The surface covered by the binder lay across the strands of a molybdopterin synthase sulfur carrier subunit from the Terrabacteria group, and extended over neighboring loops and the C-terminal tail. The binder was a nanobody of 119 residues, numbered here sequentially and not by an antibody scheme.

Target sequence: MATVLLPGSLLALFPGVGRRHEIEGDTVAAVLVELDRSVPGIRDRLVEAGPRLRPHINVFVDGEPANLATAVPPSAVIHVLPAVSGGR

Starting nanobody: QVQLQESGGGLVQAGGSLRLSCAASGFTVSNYITGWYRQAPGKEREFVAWIDPDGDIFYADSVKGRFTISRDNAKNTVYLQMNSLKPEDTAVYYCARIDLGYGTAKKYWGQGTQVTVSS

Backbone model:
């Protein structure tokens, strides 16, 4: 079971949804499918046709950059972090 | 120009403590994910800890409870307090800024500071 941490900008789109979610899944893709069961519509904000992560979405598994195929170890922490004006 | 300057590394006996500093210039540390990675001899660079703009902190399991990351916005500096050091903590420690741009996340690295923990 992984801990998924959602960013505030995403939470603003889903009133009443918390930052921290305990989600099962063996890959990033599977975790996002299960997250969507808890938060309907959230996967569409994160994933585009391909399937692949939307270009403005960064996912980290235990502090390492990840994609949809990345394995999710037991007790992993997954950060979902949208692109921001990081340079400005 | 973006620069990250680490300091505070050195030789310490097991069980000891060190405090690493990362002085940043060319950007405001509180606007970015900043943190620490390390690379032991013969191994790939690995995540240690980070602090995000909201002040949220995340640690690698191997350092949880022993290391503390903090940020001093007035000095534009990120710190890593390392306690209860073990020989397996021996590595070059890198300060990093993580940019969350379109396409891929980019990392900007400092030059690194050597930490050596003797038994």
């Amino acid at each position: 079971m992984a801990t998924v941490l959602l960013p505030g900008s995403l939470l603003a789109l889903f009133p009443g949804v918390g930052r921290r979610h305990e989600i099962e899944g063996d890959t990033v893709a599977a975790v996002l499918v299960e997250l969507d069961r808890s938060v309907p519509g959230i996967r569409d904000r994160l994933v585009e046709a391909g399937p692949r992560l939307r270009p403005h979405i960064n996912v980290f598994v235990d502090g390492e950059p990840a994609n949809l195929a990345t394995a999710v170890p037991p007790s992993a922490v997954i950060h979902v972090l949208p692109a921001v004006s990081g340079g400005r | 120009q973006v620069q990250l300057q680490e300091s505070g590394g050195g030789l310490v006996q097991a069980g000891g403590s060190l405090r690493l500093s990362c002085a940043a210039s060319g950007f405001t540390v509180s606007n970015y994910i900043t943190g620490w990675y390390r690379q032991a001899p013969g191994k790939e660079r690995e995540f240690v800890a980070w602090i995000d703009p909201d002040g949220d902190i995340f640690y690698a399991d191997s350092v949880k409870g022993r290391f503390t990351i903090s940020r001093d916005n007035a000095k534009n500096t990120v710190y890593l307090q390392m306690n209860s050091l073990k020989p397996e903590d021996t590595a070059v420690y890198y300060c990093a800024r993580i940019d969350l741009g379109y396409g891929t996340a980019k990392k900007y690295w400092g030059q690194g500071t050597q930490v050596t923990v003797s038994s």

The target's strands presented Asn58, Phe60, Val77, His79 and Leu81, a largely hydrophobic patch met by the nanobody's binding loops CDR2 and CDR3. Framework residues touched the target's loop at Asp62 and Gly63, while CDR1 reached its tail. All structures and effects described here were computed, and none was confirmed by experiment. Each variant was made from, and compared with, the best design so far, called the working design.

## Variant 1: Trp50His

For binding the target, Trp50His was predicted to be detrimental. The CDR2 tryptophan had rested against target Phe60, Gly63, His79 and Leu81, whereas the variant could not be placed reliably. The smaller, more polar histidine probably covered this patch less well.

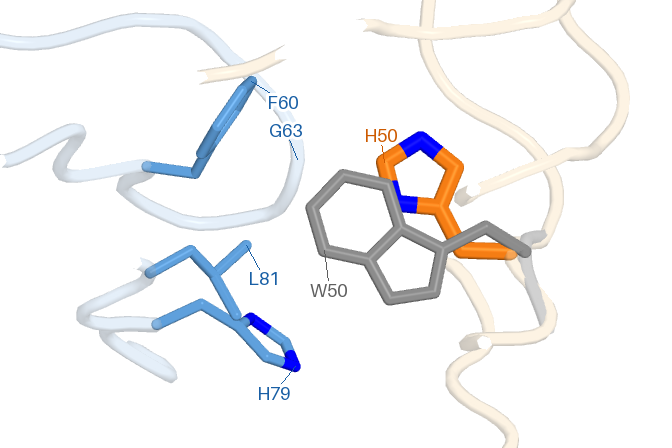
Trp50His overlaid on the earlier pose, with the old side chain gray, the new one orange, and target Phe60, Gly63, His79 and Leu81 blue. Dashes in these pictures mark polar contacts in a single prediction; some don't hold up in repeat predictions, and the text doesn't count them.

## Variant 2: Phe58Tyr

Once Phe58Tyr was introduced, the nanobody became a weaker binder in the model. This CDR2 ring had lain against target Asp62, Val77 and His79. No dependable pose emerged with tyrosine, whose hydroxyl may have been hard to accommodate there.

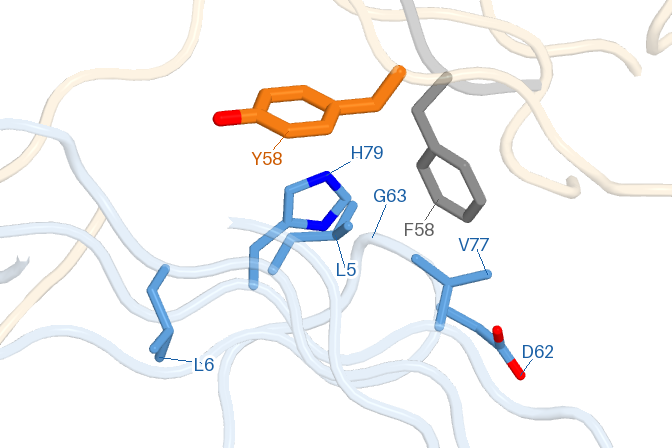
Phe58Tyr with target Leu5, Asp62, Val77 and His79.

## Variant 3: Asp52Tyr

Relative to the working design, Asp52Tyr gave a poorer predicted binder. The CDR2 aspartate had no steady partner on the target, and the variant's placement was uncertain, so contacts did not explain the loss.

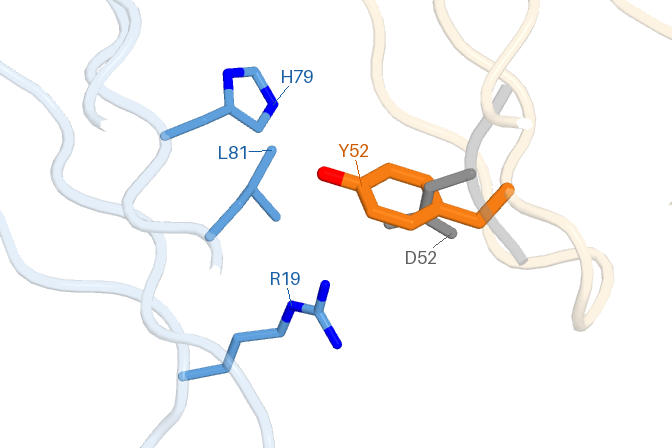
Asp52Tyr with target Arg19, His79 and Leu81.

## Variant 4: Trp50Tyr

Trp50Tyr was predicted to disfavor complex formation strongly. The tryptophan's contacts with target Phe60, Gly63, His79 and Leu81 gave way to an ill-defined complex. Together with the histidine result, this suggested that a single aromatic ring could not replace the broad indole.

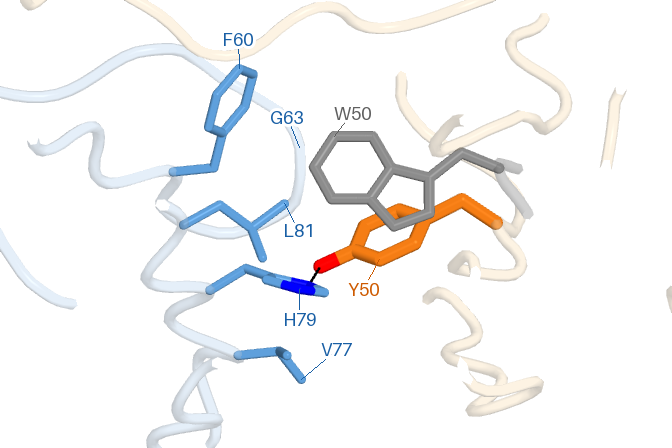
Trp50Tyr beside target Phe60, Gly63, His79 and Leu81.

## Variant 5: Gly103Phe

The Gly103Phe variant was expected to bind more weakly than the working design. The CDR3 glycine had formed a backbone-to-backbone hydrogen bond with target Pro55. The variant lacked a trustworthy pose, perhaps because phenylalanine restricted the loop shape that allowed this bond.

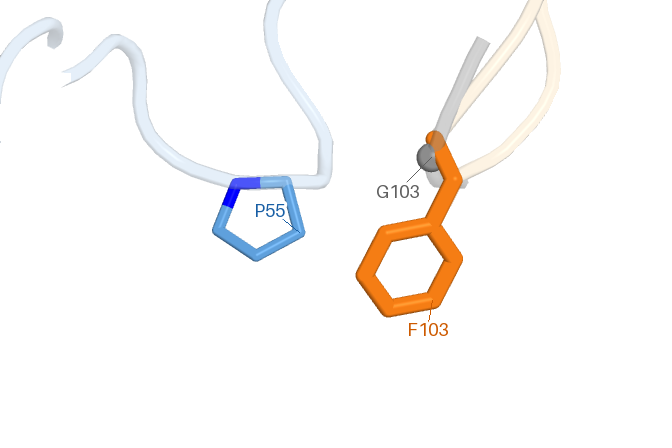
Gly103Phe with target Pro55.

## Variant 6: Tyr32Phe

As a result of Tyr32Phe, predicted affinity was lost. The CDR1 tyrosine had lain along target Gly86 and Gly87 and hydrogen-bonded to the latter's backbone. Removing its hydroxyl plausibly cost that bond, although the new complex was too uncertain to show this.

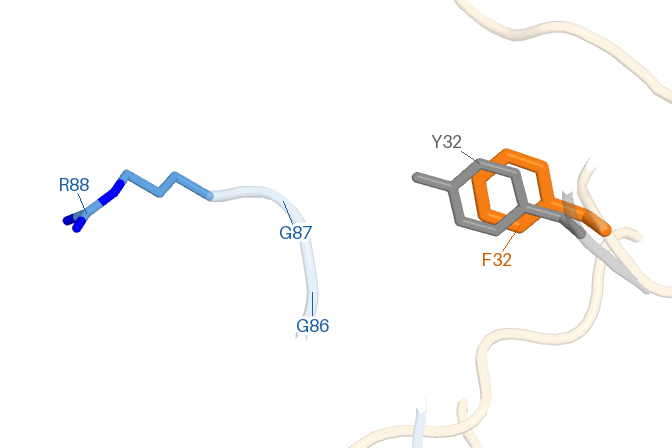
Tyr32Phe beside target Gly86, Gly87 and Arg88.

## Variant 7: Leu100Val

Leu100Val was detrimental to modelled binding. The CDR3 leucine had contacted target Asn58, Phe60 and Leu81, while its backbone paired with that of target Val84. Valine yielded no reliable pose; being shorter and branched nearer the backbone, it may have fitted the patch poorly.

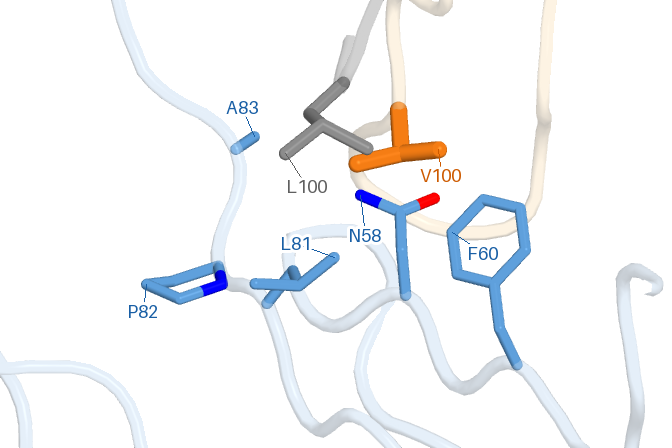
Leu100Val overlaid on the earlier pose, with target Asn58, Phe60 and Leu81.

## Variant 8: Phe58Lys

With Phe58Lys in place, predicted binding weakened. No clear arrangement replaced the ring's contacts with target Asp62, Val77 and His79. A positive charge near that aspartate apparently could not make up for the lost flat, nonpolar surface.

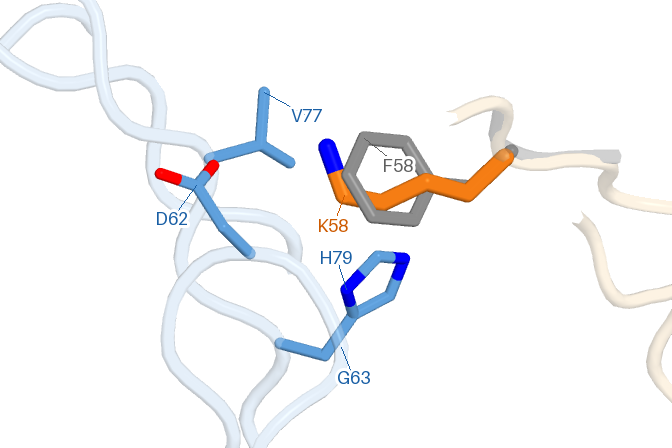
Phe58Lys overlaid on the earlier pose, with target Asp62, Val77 and His79.

## Variant 9: Lys107Asn

Lys107Asn made the nanobody a far poorer predicted binder than the working design, which was still the starting sequence. The CDR3 lysine had leaned on target Pro65, next to the acidic Glu64. The variant could not be positioned with confidence, and the loss of length, charge or both may have been responsible.

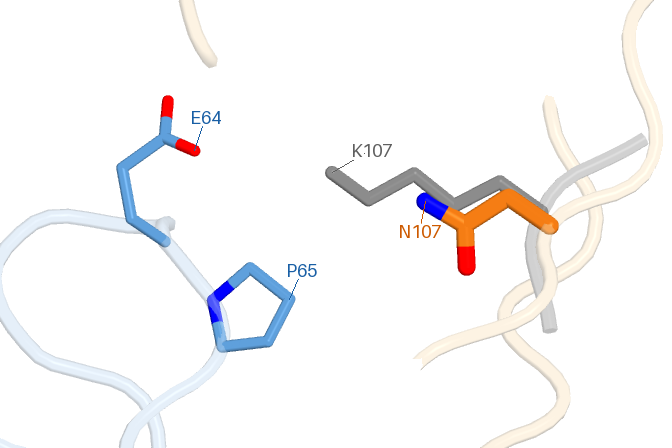
Lys107Asn with target Glu64 and Pro65.

## Variant 10: Thr104Gln

Thr104Gln was predicted to favor complex formation. Both threonine and glutamine only grazed target Asn58 from this CDR3 position, so direct contacts did not account for the gain. The mutation was carried forward into the working design.

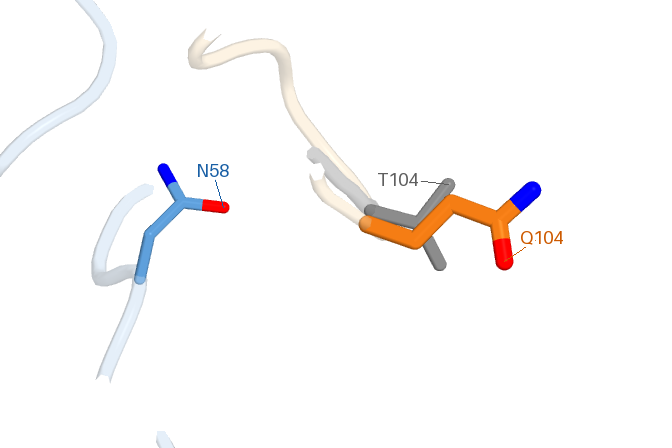
Thr104Gln with target Asn58.

## Variant 11: Ala105Arg

The Ala105Arg variant was expected to bind far more weakly than the new working design. The CDR3 alanine had sat against target Phe60, with its backbone hydrogen-bonded to target Asn58. Arginine gave no settled pose, and probably could not fit where the chains approached so closely.

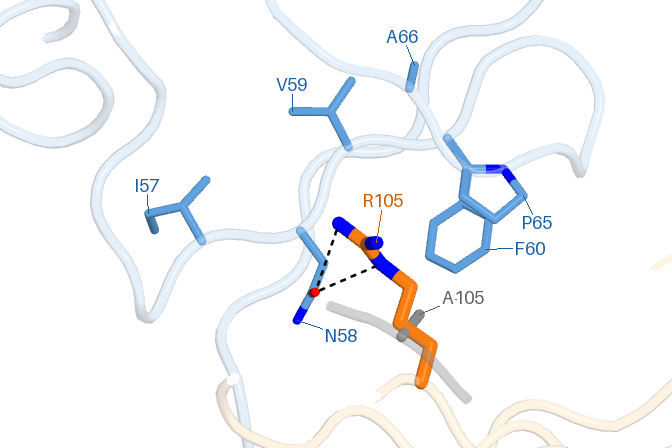
Ala105Arg with target Asn58, Val59, Phe60 and Pro65.

## Variant 12: Asp52Leu

Asp52Leu lowered the computed affinity. The aspartate had made no lasting contact and the variant's pose was unreliable, leaving the cause unresolved. Since tyrosine had also fared worse, small size or negative charge may have mattered indirectly.

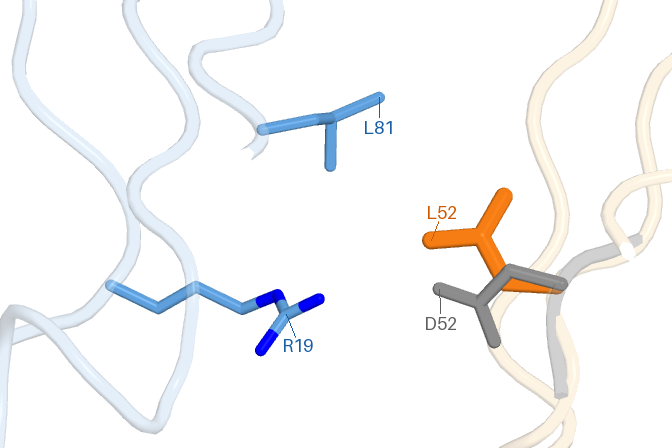
Asp52Leu overlaid on the earlier pose, with target Arg19 and Leu81.

## Variant 13: Lys107Arg

For predicted binding, Lys107Arg was highly beneficial. In the working design, the lysine by now formed a salt bridge with target Glu64 as well as touching Pro65. Arginine kept both interactions, and binder Pro53 gained a contact with target Arg88. Given the asparagine result, the site appeared to prefer a long, positive side chain, with arginine's broad guanidinium group perhaps pairing better with the carboxylate. The mutation joined Thr104Gln in the working design.

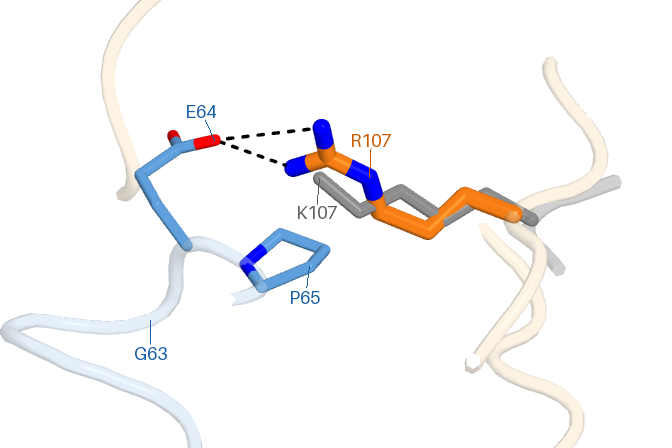
Lys107Arg beside target Gly63, Glu64 and Pro65.

## Variant 14: Gln104Ser

Once Gln104Ser was introduced, modelled binding became weaker. Serine brushed target Asn58 just as glutamine had, but binder Phe58 lost contact with target Asp62. Glutamine's advantage over both serine and threonine may therefore have been indirect.

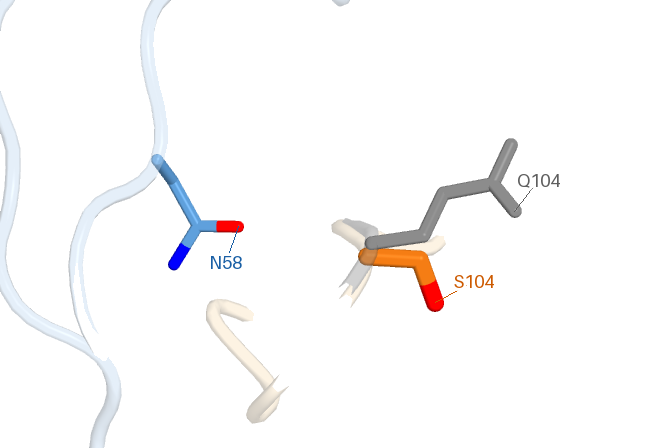
Gln104Ser with target Asn58.

## Variant 15: Phe58Ile

Compared with the working design, Phe58Ile produced a much poorer predicted binder. On the target, isoleucine retained His79 and reached Leu5, but gave up Asp62 and Val77. New contacts from binder Tyr37 and Arg107 to target Gly63 did not compensate. Taken with the tyrosine and lysine variants, this pointed to a preference for a flat, wholly nonpolar ring.

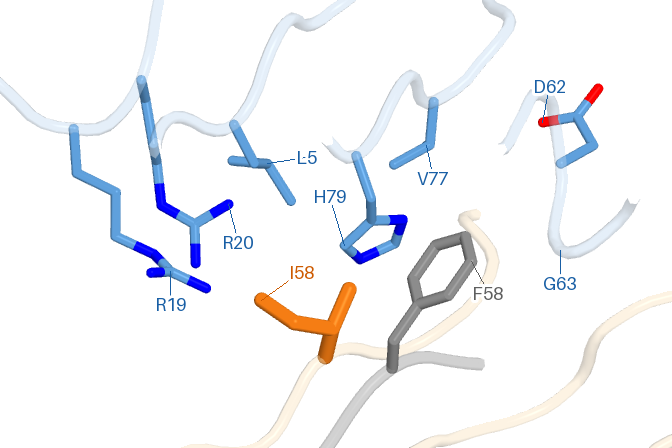
Phe58Ile with target Leu5, Asp62, Val77 and His79.

## Variant 16: Gly101Ala

Gly101Ala disfavored complex formation in the prediction. The CDR3 glycine's backbone had hydrogen-bonded to target Asn58, whereas alanine merely skimmed target Pro55, Asn58, Ala83 and Val84. Binder Tyr37 settled against target Gly63, but binder Phe58 parted from target Asp62. The added methyl group may have nudged the loop out of bonding position.

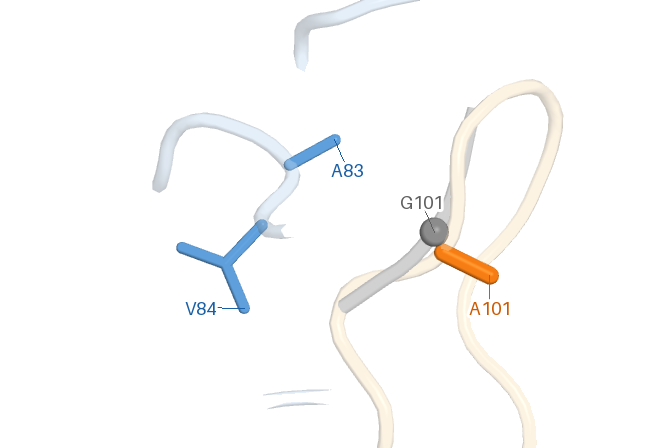
Gly101Ala beside target Ala83 and Val84.

## Variant 17: Leu100Thr

The Leu100Thr variant was expected to bind much more weakly. Threonine kept all of leucine's partners and added hydrogen bonds to the target backbone at Pro82 and Val84. Elsewhere, binder Ile33, Tyr37 and Asp52 gained interactions with target Leu81, Gly63 and Arg19, respectively, while binder Trp50, Pro53 and Phe58 lost theirs with target Leu81, Arg88 and Asp62. As with valine, a short, beta-branched side chain probably filled the hydrophobic site poorly. New hydrogen bonds need not repay such a loss, since they often just replace bonds to water.

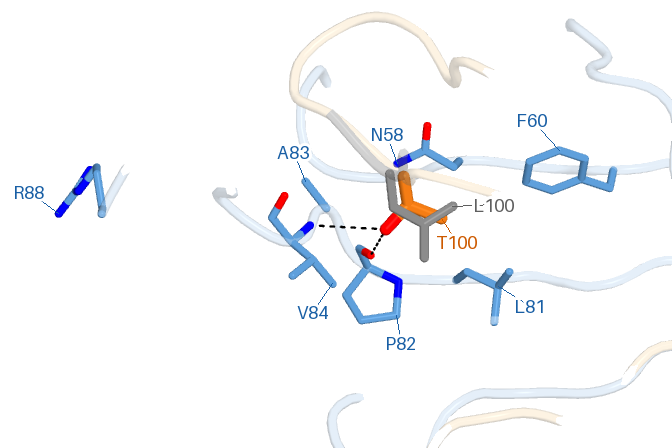
Leu100Thr with target Asn58, Phe60, Leu81, Pro82 and Val84.

## Variant 18: Trp50His

As a result of Trp50His, now made in the doubly mutated working design, a great deal of predicted affinity was lost. Again no credible pose replaced the indole's contacts with target Phe60, Gly63, His79 and Leu81. The changes in CDR3 had apparently not relieved the dependence on tryptophan.

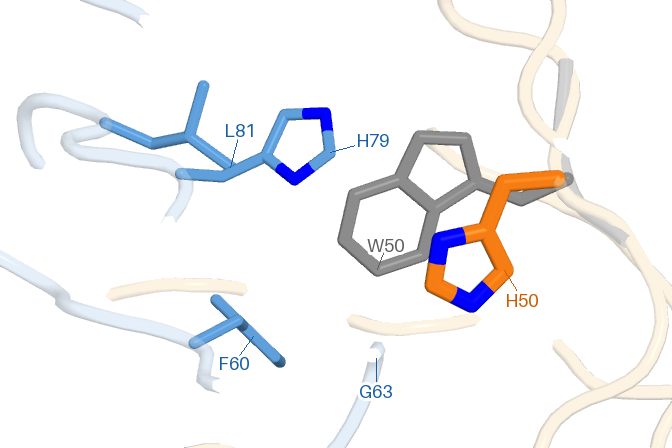
Trp50His overlaid on the earlier pose, with target Phe60, Gly63, His79 and Leu81.

## Variant 19: Tyr102Ser

Tyr102Ser was severely detrimental to computed binding. The CDR3 tyrosine had nestled against target Pro55, His56 and Ala83, whereas serine scarcely reached the first two. Binder Leu100 picked up target Ala83, but binder Gly101 lost its hydrogen bond to target Asn58, and binder Pro53 left target Arg88. The large ring probably both covered this surface and steadied the loop.

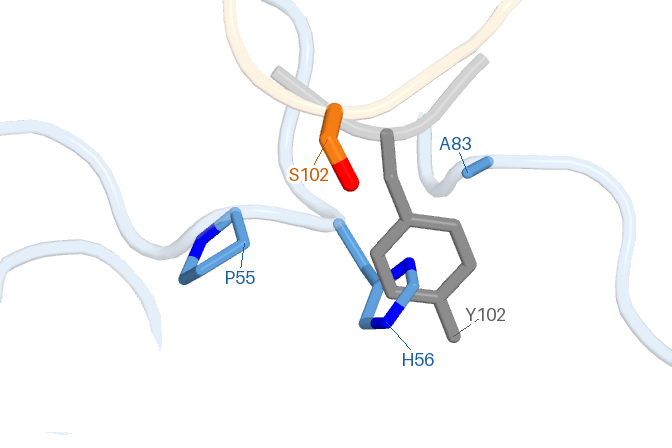
Tyr102Ser with target Pro55, His56 and Ala83.

## What the predictions favored

The best design carried Thr104Gln + Lys107Arg and was predicted to bind far better than the starting nanobody, with moderate confidence in its modelled interface.

Final nanobody: QVQLQESGGGLVQAGGSLRLSCAASGFTVSNYITGWYRQAPGKEREFVAWIDPDGDIFYADSVKGRFTISRDNAKNTVYLQMNSLKPEDTAVYYCARIDLGYGQAKRYWGQGTQVTVSS

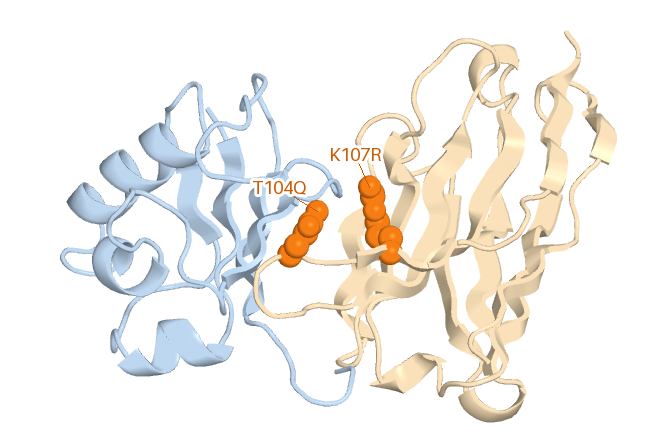
The whole final complex, with the target pale blue, the binder pale orange, and the side chains of Thr104Gln + Lys107Arg as orange spheres.

The predictions favored a binder that covered the target's strands with well-matched hydrophobic side chains: a broad tryptophan at binder position 50 and a leucine at 100 over target Phe60 and Leu81, and a phenylalanine at 58 over target Val77 and His79. Around this center, they favored tyrosine at binder positions 32 and 102, and a long, positive side chain at 107, preferably arginine, facing target Glu64 and Pro65. Glutamine at 104 and aspartate at 52 were also preferred, though direct contacts did not show why.

The changes to avoid, by the same predictions, were enlarging binder Gly101, Gly103 or Ala105, whose backbones bonded to the target, and making the central hydrophobic residues smaller or more polar, even in exchange for extra hydrogen bonds.